# Designing a minibinder for the methyltransferase RsmD

The target is the 16S rRNA (guanine(966)-N(2))-methyltransferase RsmD from unclassified candidate division Zixibacteria.

Target sequence: MRVTGGTLKGRRLSTAPGMATRPTTDKVRQSIFNILMHEIEDAEVLDLFAGSGALGIEAVSRGAQSAVFVELVYKPVTVIKQNLESLGLEARVMTMDYREACRILAESGRQFDLIFADPPYEKITPQEVAETVAQYNLLRNKGLLIIEHKSGMSINSDNIVLLKKRKFGQTEVSFYAGKE

Starting binder: RRARSIAEAFDAFVEEQMAKRDAGEIPDLAGAVIDFVRRPDGRRVAFHFLVDKDGRALASVAVELPPPDDQ

Here is the predicted structure of the unmutated complex.
Amino acid sequence: MRVTGGTLKGRRLSTAPGMATRPTTDKVRQSIFNILMHEIEDAEVLDLFAGSGALGIEAVSRGAQSAVFVELVYKPVTVIKQNLESLGLEARVMTMDYREACRILAESGRQFDLIFADPPYEKITPQEVAETVAQYNLLRNKGLLIIEHKSGMSINSDNIVLLKKRKFGQTEVSFYAGKE
Amino acid sequence: RRARSIAEAFDAFVEEQMAKRDAGEIPDLAGAVIDFVRRPDGRRVAFHFLVDKDGRALASVAVELPPPDDQ
Repeated sequence: MRVTGGTLKGRRLSTAPGMATRPTTDKVRQSIFNILMHEIEDAEVLDLFAGSGALGIEAVSRGAQSAVFVELVYKPVTVIKQNLESLGLEARVMTMDYREACRILAESGRQFDLIFADPPYEKITPQEVAETVAQYNLLRNKGLLIIEHKSGMSINSDNIVLLKKRKFGQTEVSFYAGKE
Repeated sequence: RRARSIAEAFDAFVEEQMAKRDAGEIPDLAGAVIDFVRRPDGRRVAFHFLVDKDGRALASVAVELPPPDDQ
């Protein structure tokens, strides 16, 4: 796995071998960021199910101002720390349930231009994620919520508007904006 | 003083606090936060917090980071 663009392009990213979750491939990540292209510069980023941190790290490499990483599971958190250290990046890492992280961030007045979520789909639905982000008003005006989910899943949320969807085999990535 | 690296300091802190948690001494522990602060003189400090469900610090350790030109 490698950073696909920006100032860290080509740098290696470690992954947690043998994990149940499938990491986003370099091709899928590159496609996501080609779509986001003009939204990345100076963006404040939240990576809610960070895994190895690949999405948040890619954003910073491509000019995002900052990234906050949220991950509940210890093994991926260790990988996030290793990747950040090897790349010389300093970023907040929150080791907790994403709902608690969202509440804490909201209570400190934080909002984000880009929010990434790749939830473990058997435990947490994309709809639950979208509802939590909206509940805590974490998405800045004109901000985007980017959710990776199983292909063919139905997402129904009254608080956000689907702008785009892209299919990558058995997964889809959906891009949402908050309702105005 | 340079007796510990950041990783060693953070690991020692976590080990001590987890022993306290196992003994029931920090029942409110809900998560952790690693954060970085830059002082006005340019020095950087890394914090490792253990936090409750409201994000309040239950315990913490701080380590001053080496100057950036150490690579």

Every structure and binding effect described here is computed, not measured.

## The first strand and its pairing with the target

The first step is I34Y, in the binder's first strand, and the model finds the result more likely to bind. Like isoleucine, tyrosine rests against target K81 and V93 while its backbone hydrogen-bonds to that of V93. Its hydroxyl also reaches target E85, which may explain the gain in this setting. Elsewhere, binder E15 meets target Y74 and binder L65 meets target E85, while binder D54 loses its salt bridge to target R103. The mutation is kept.

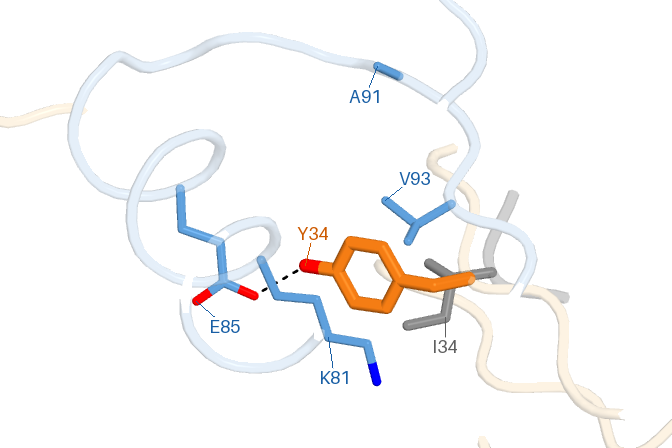
I34Y near target K81, E85 and V93, with the old side chain gray, the new one orange and target residues blue. The close-ups each come from a single predicted structure, whose polar contacts are dashed; the text follows the consensus of the predictions, so the two can differ.

Next comes A32E/D35Y on the same strand, a pair predicted to be helpful. Position 32 keeps its backbone bond to target T95, and glutamate adds a salt bridge to target K81 that alanine cannot make. Y35 still lies against target R92, with a hydrogen bond replacing aspartate's salt bridge. Binder D11, V14 and M18 also engage target Y74. The credit cannot be divided here, and both mutations carry forward.

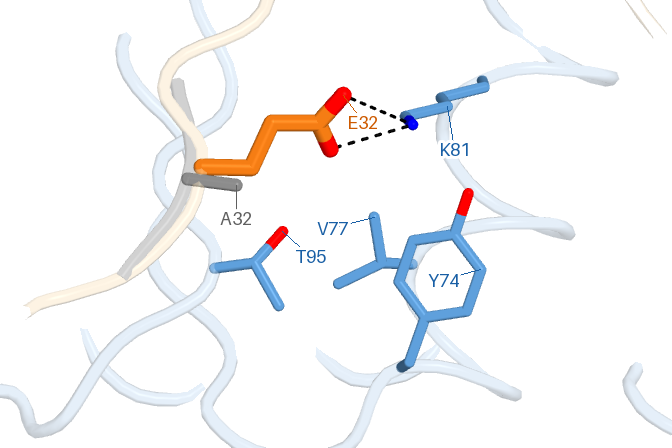
A32E among target Y74, V77, K81 and T95.

E15Y/F36R, in the helix and first strand, is predicted to be very harmful. Y15 loses the contact E15 had with target Y74. In the best design so far, the F36 ring nestles against target L84, E85, G88 and L89. Arginine hydrogen-bonds to the L89 backbone but lies against only L84 and E85, so a charged, flexible side chain may cover this patch poorly. Binder M18 and R21 lose contacts too, and the pair is dropped.

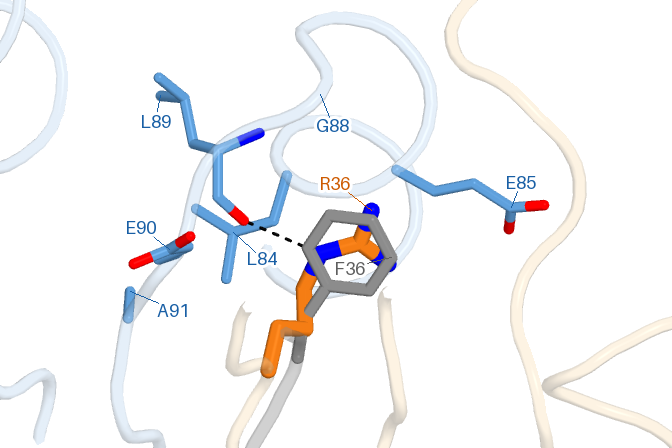
F36R beside target L84, E85, G88 and L89.

## The second strand and the patch around target E85

With R44T/H48N, both in the second strand, the design is much less likely to bind, by the model. Threonine seems too short to replace arginine's hydrogen bond to the target E85 backbone, and asparagine gives up histidine's faint touch on target K81. The binder helix also loses its E15 and M18 contacts with target Y74. Neither mutation can be blamed alone, and the best design so far stands.

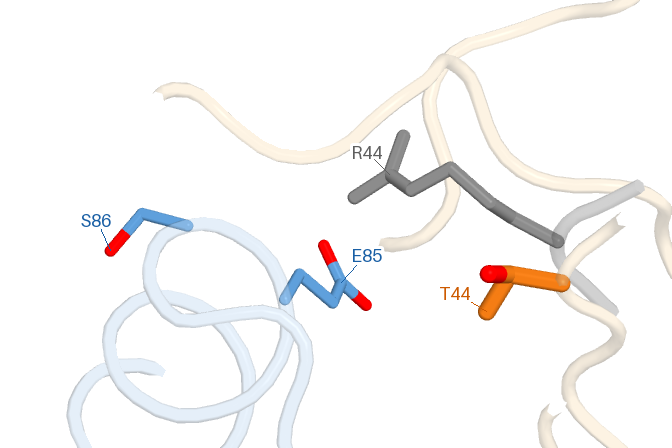
R44T near target E85 and S86.

F36M/G55A changes the first strand and a loop, and the prediction is strongly harmful. Methionine only grazes target E85, losing both the ring's broad contact and the backbone bond to target A91. A55 lacks glycine's slight contact with target I104, and the whole binder shifts. This again suggests that position 36 benefits from a ring, though losing a flexible loop glycine could also matter. Both are discarded.

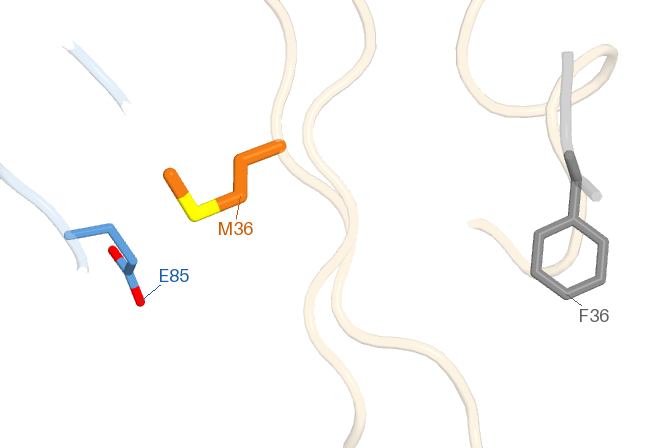
F36M by target E85, with the old binder laid onto the new pose.

## Around target K81, and the loop after the binder's helix

The step E32F/Y34Q leaves the design less likely to bind in the model. Both positions keep their backbone bonds, but their side-chain contacts disappear. Phenylalanine cannot form a salt bridge with target K81, and glutamine reproduces neither tyrosine's fit against target K81 and V93 nor its bond to E85. Backbone pairing alone apparently does not make up for this, so the pair is left behind.

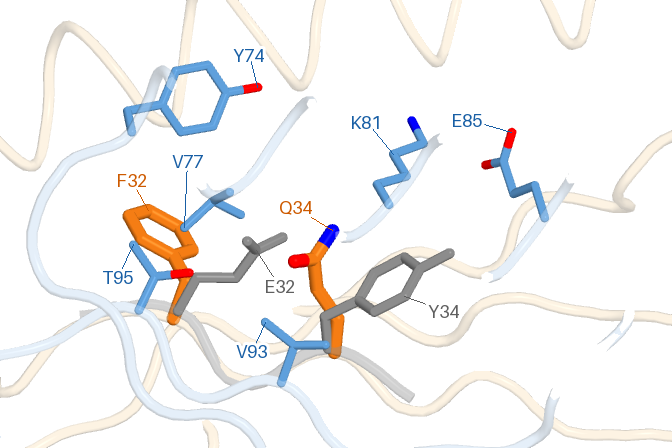
Y34Q and E32F with target K81, E85, V93 and T95.

I26R, in the loop between helix and first strand, is predicted to be very harmful. Neither residue makes lasting contact with the target, so the contacts do not explain the result. One possibility is that isoleucine supports the binder's own fold in a way a charged side chain cannot. I26 stays.

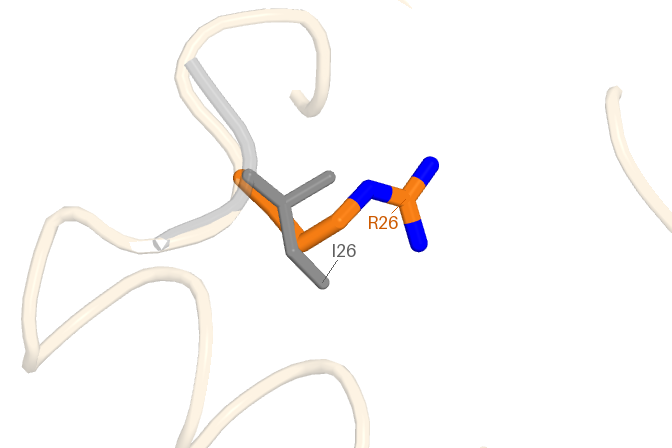
I26R, with no target residue close enough to be drawn.

E32I on its own makes binding less likely, by the model. The backbone bond to target T95 survives, but the salt bridge to target K81 goes, as does binder D11's hydrogen bond to target Y74. Binder H48 picks up a hydrogen bond to K81, which seems an inadequate substitute for the charge pair. Glutamate is retained.

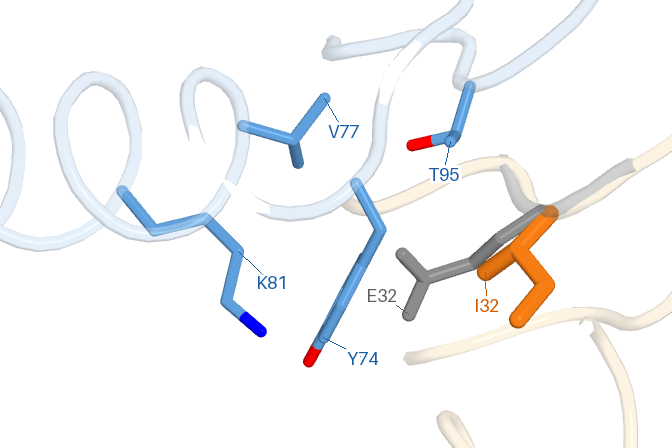
E32I facing target Y74, V77, K81 and T95.

## Target R92 and the helix from E100 to I104

For Y35E/K53F, in the first strand and a loop, the model predicts considerable harm. E35 forms a salt bridge with target R92 in place of tyrosine's hydrogen bond. F53 still touches target E100 and keeps its backbone bond to target R103, but an uncharged ring cannot preserve lysine's salt bridge with E100. Binder V14, E15 and M18 all let go of target Y74 as well. These losses may outweigh the new charge pair, and neither mutation is kept.

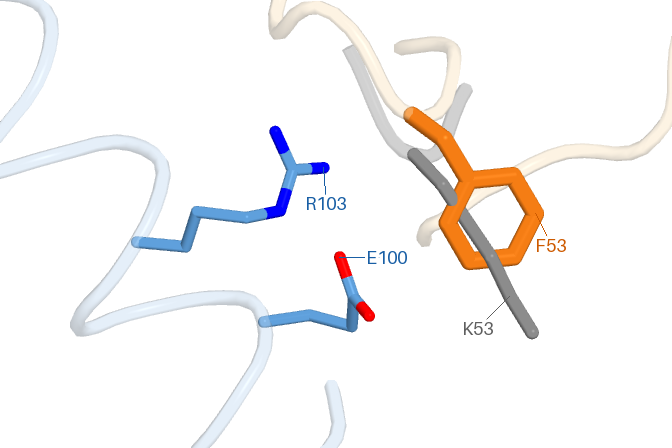
K53F next to target E100 and R103.

M18I/G55E, in the helix and that same loop, gives a design the model finds far less likely to bind. E55 gains a salt bridge to target R92 and settles against target I104. But where the long methionine spanned target Y74 and T95, the shorter, branched isoleucine just brushes Y74. Binder R21 loses its hydrogen bonds and binder E32 its salt bridge. The loop's gains apparently cannot repay these losses, and the pair is set aside.

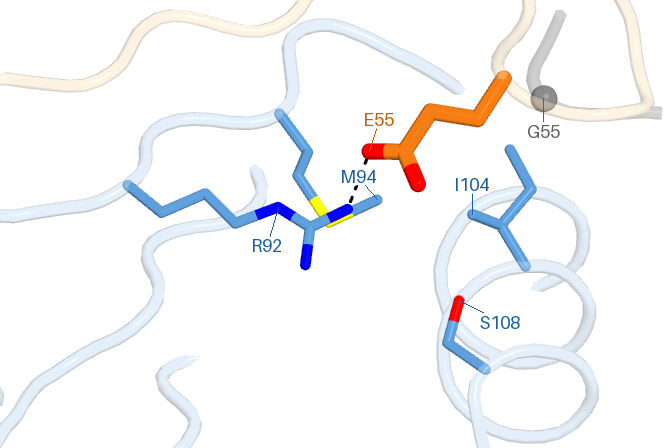
G55E with target R92, M94, I104 and S108.

## The helix and strands facing target K81 and T95

E32V is predicted to be harmful. Valine generally suits strands, and the backbone bond to target T95 holds. As with isoleucine, though, the salt bridge to target K81 vanishes while binder H48 gains a hydrogen bond to that lysine. Charge seems to matter more here than a preference for strands, so E32 remains.

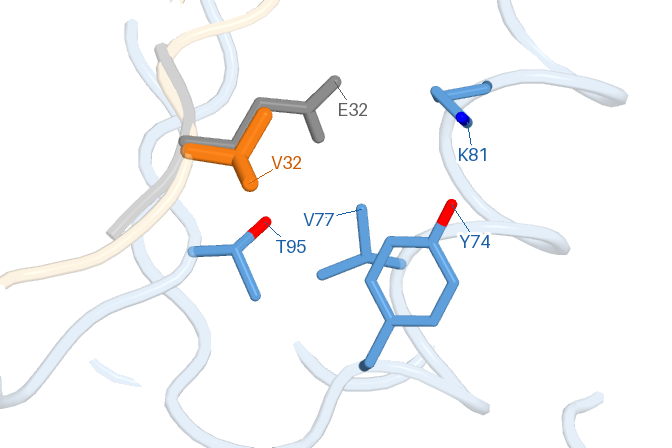
E32V near target Y74, V77, K81 and T95.

R21K/E32D preserves the charge at a helix position and a strand position, and the design becomes less likely to bind, by the model. Lysine loses the hydrogen bonds that arginine's forked tip makes to the backbone of target L72 and T95. Aspartate, one carbon shorter than glutamate, no longer bridges to target K81. Binder V14 and M18 lose contacts too. Reach and shape probably count alongside charge, and both mutations are dropped.

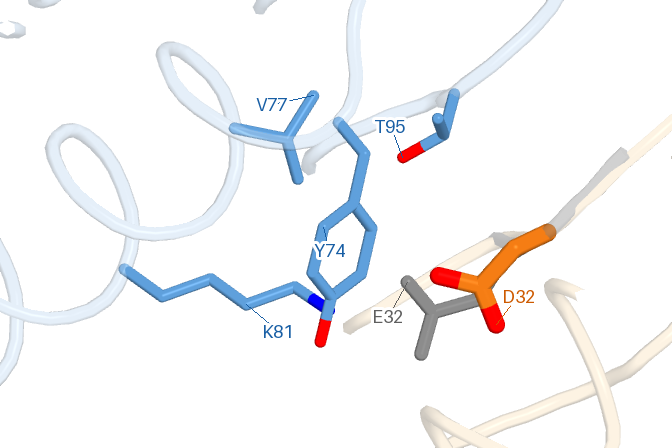
E32D alongside target Y74, V77, K81 and T95.

Y34I/R39L, both in the first strand, comes out as very harmful in the prediction. The model cannot place this binder on the target with confidence, so there are no new contacts to compare. R39 had no stable target contact, and the starting design did dock with I34. That casts suspicion on R39L or the combination without settling the cause. The best design so far is unchanged.

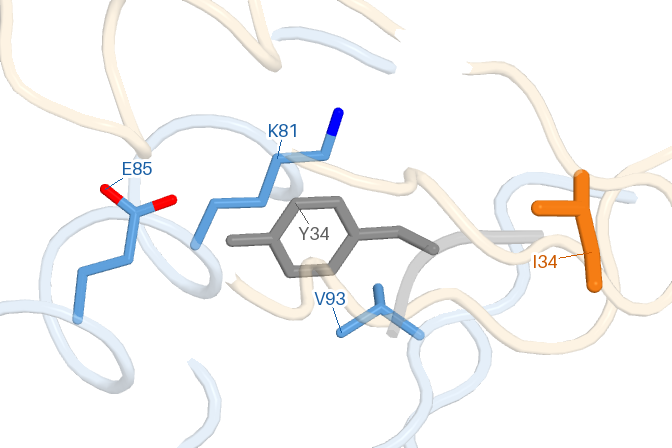
Y34I near target K81, E85 and V93, with the variant laid onto the earlier design's pose.

Y34I/H48N, across the first and second strands, is predicted to be helpful. I34 still leans on target K81 and keeps its backbone bond to target V93, but gives up tyrosine's side-chain contacts with V93 and E85. N48 makes no lasting target contact, and binder E32 loses its salt bridge. Meanwhile, binder F36 gains contacts with target K81, E90 and V93, so the smaller side chains may let that ring seat more fully. Each mutation has appeared in a pair predicted to be very harmful, which suggests that their partners matter. Together they carry forward.

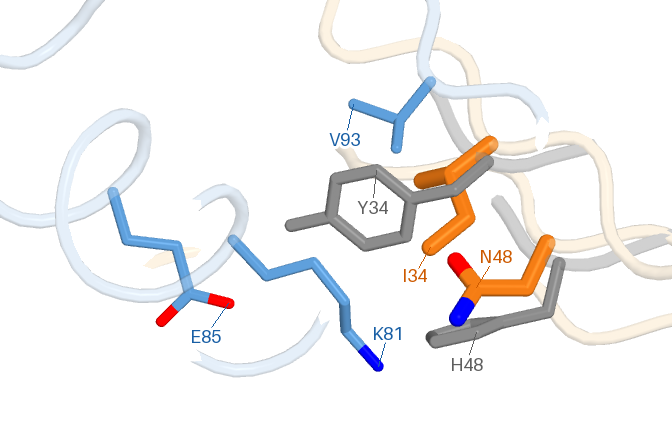
Y34I and H48N with target K81, E85 and V93.

After V33F/K53L, in the first strand and a loop, binding is far less likely, by the model. No reliable placement of the binder emerges. V33 had fitted against target R92 and M94, where phenylalanine may be too bulky, and K53 lay against target E100, an acidic neighbour that probably suits lysine better than leucine. Either could be responsible, and neither is kept.

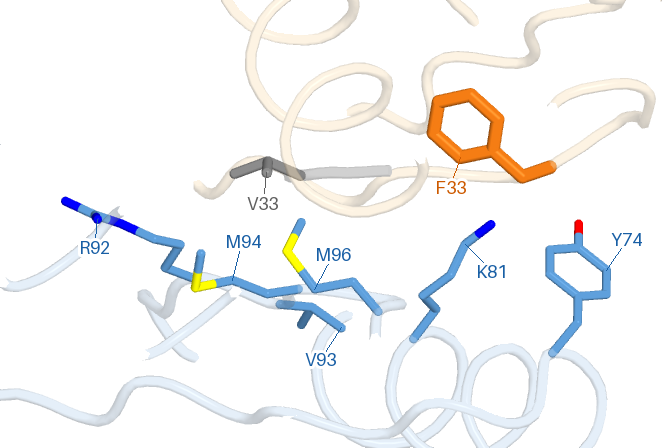
V33F near target R92, V93 and M94, with the variant laid onto the earlier design's pose.

## The whole interface

The best design overall comes from the Y34I/H48N step and is much more likely to bind than the start, by the model, with a confidently predicted interface. Because position 34 has returned to isoleucine, its net mutations are A32E/D35Y/H48N.

Final binder: RRARSIAEAFDAFVEEQMAKRDAGEIPDLAGEVIYFVRRPDGRRVAFNFLVDKDGRALASVAVELPPPDDQ

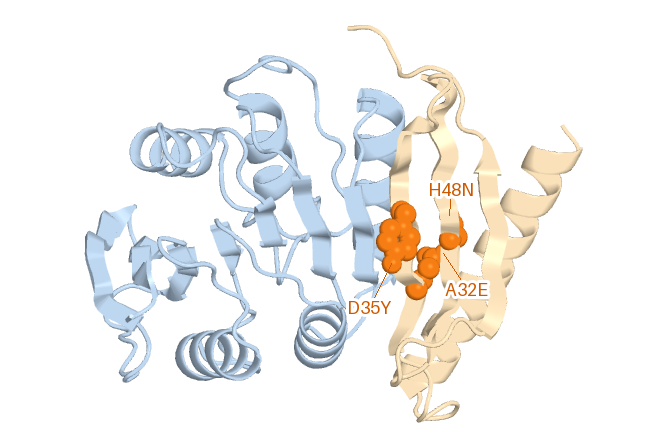
The final complex, with the target pale blue, the binder pale orange and side chains that differ from the start as orange spheres.

The predictions favor a binder strand paired with the target's, through backbone bonds from binder positions 32, 34 and 36 to target T95, V93 and A91. Along it, they favor phenylalanine at 36 for the patch around target L84, with compact valine at 33 and tyrosine at 35 against target R92. Position 34 takes isoleucine or tyrosine, depending on its surroundings. Glutamate at 32 beats isoleucine and valine where tested, although in the final design it is binder D11 that forms the salt bridge to target K81.

Around the strand, the favored designs keep long side chains: binder E15 and M18 against target Y74, binder R21 reaching the backbone of target L72 and T95, and binder K53 beside target E100. Much of this evidence comes from paired mutations, so individual preferences are tentative. The predictions argue against replacing the ring at 36, accepting a new salt bridge at the cost of the helix contacts, or assuming that a residue without target contacts, such as binder I26, is free to change.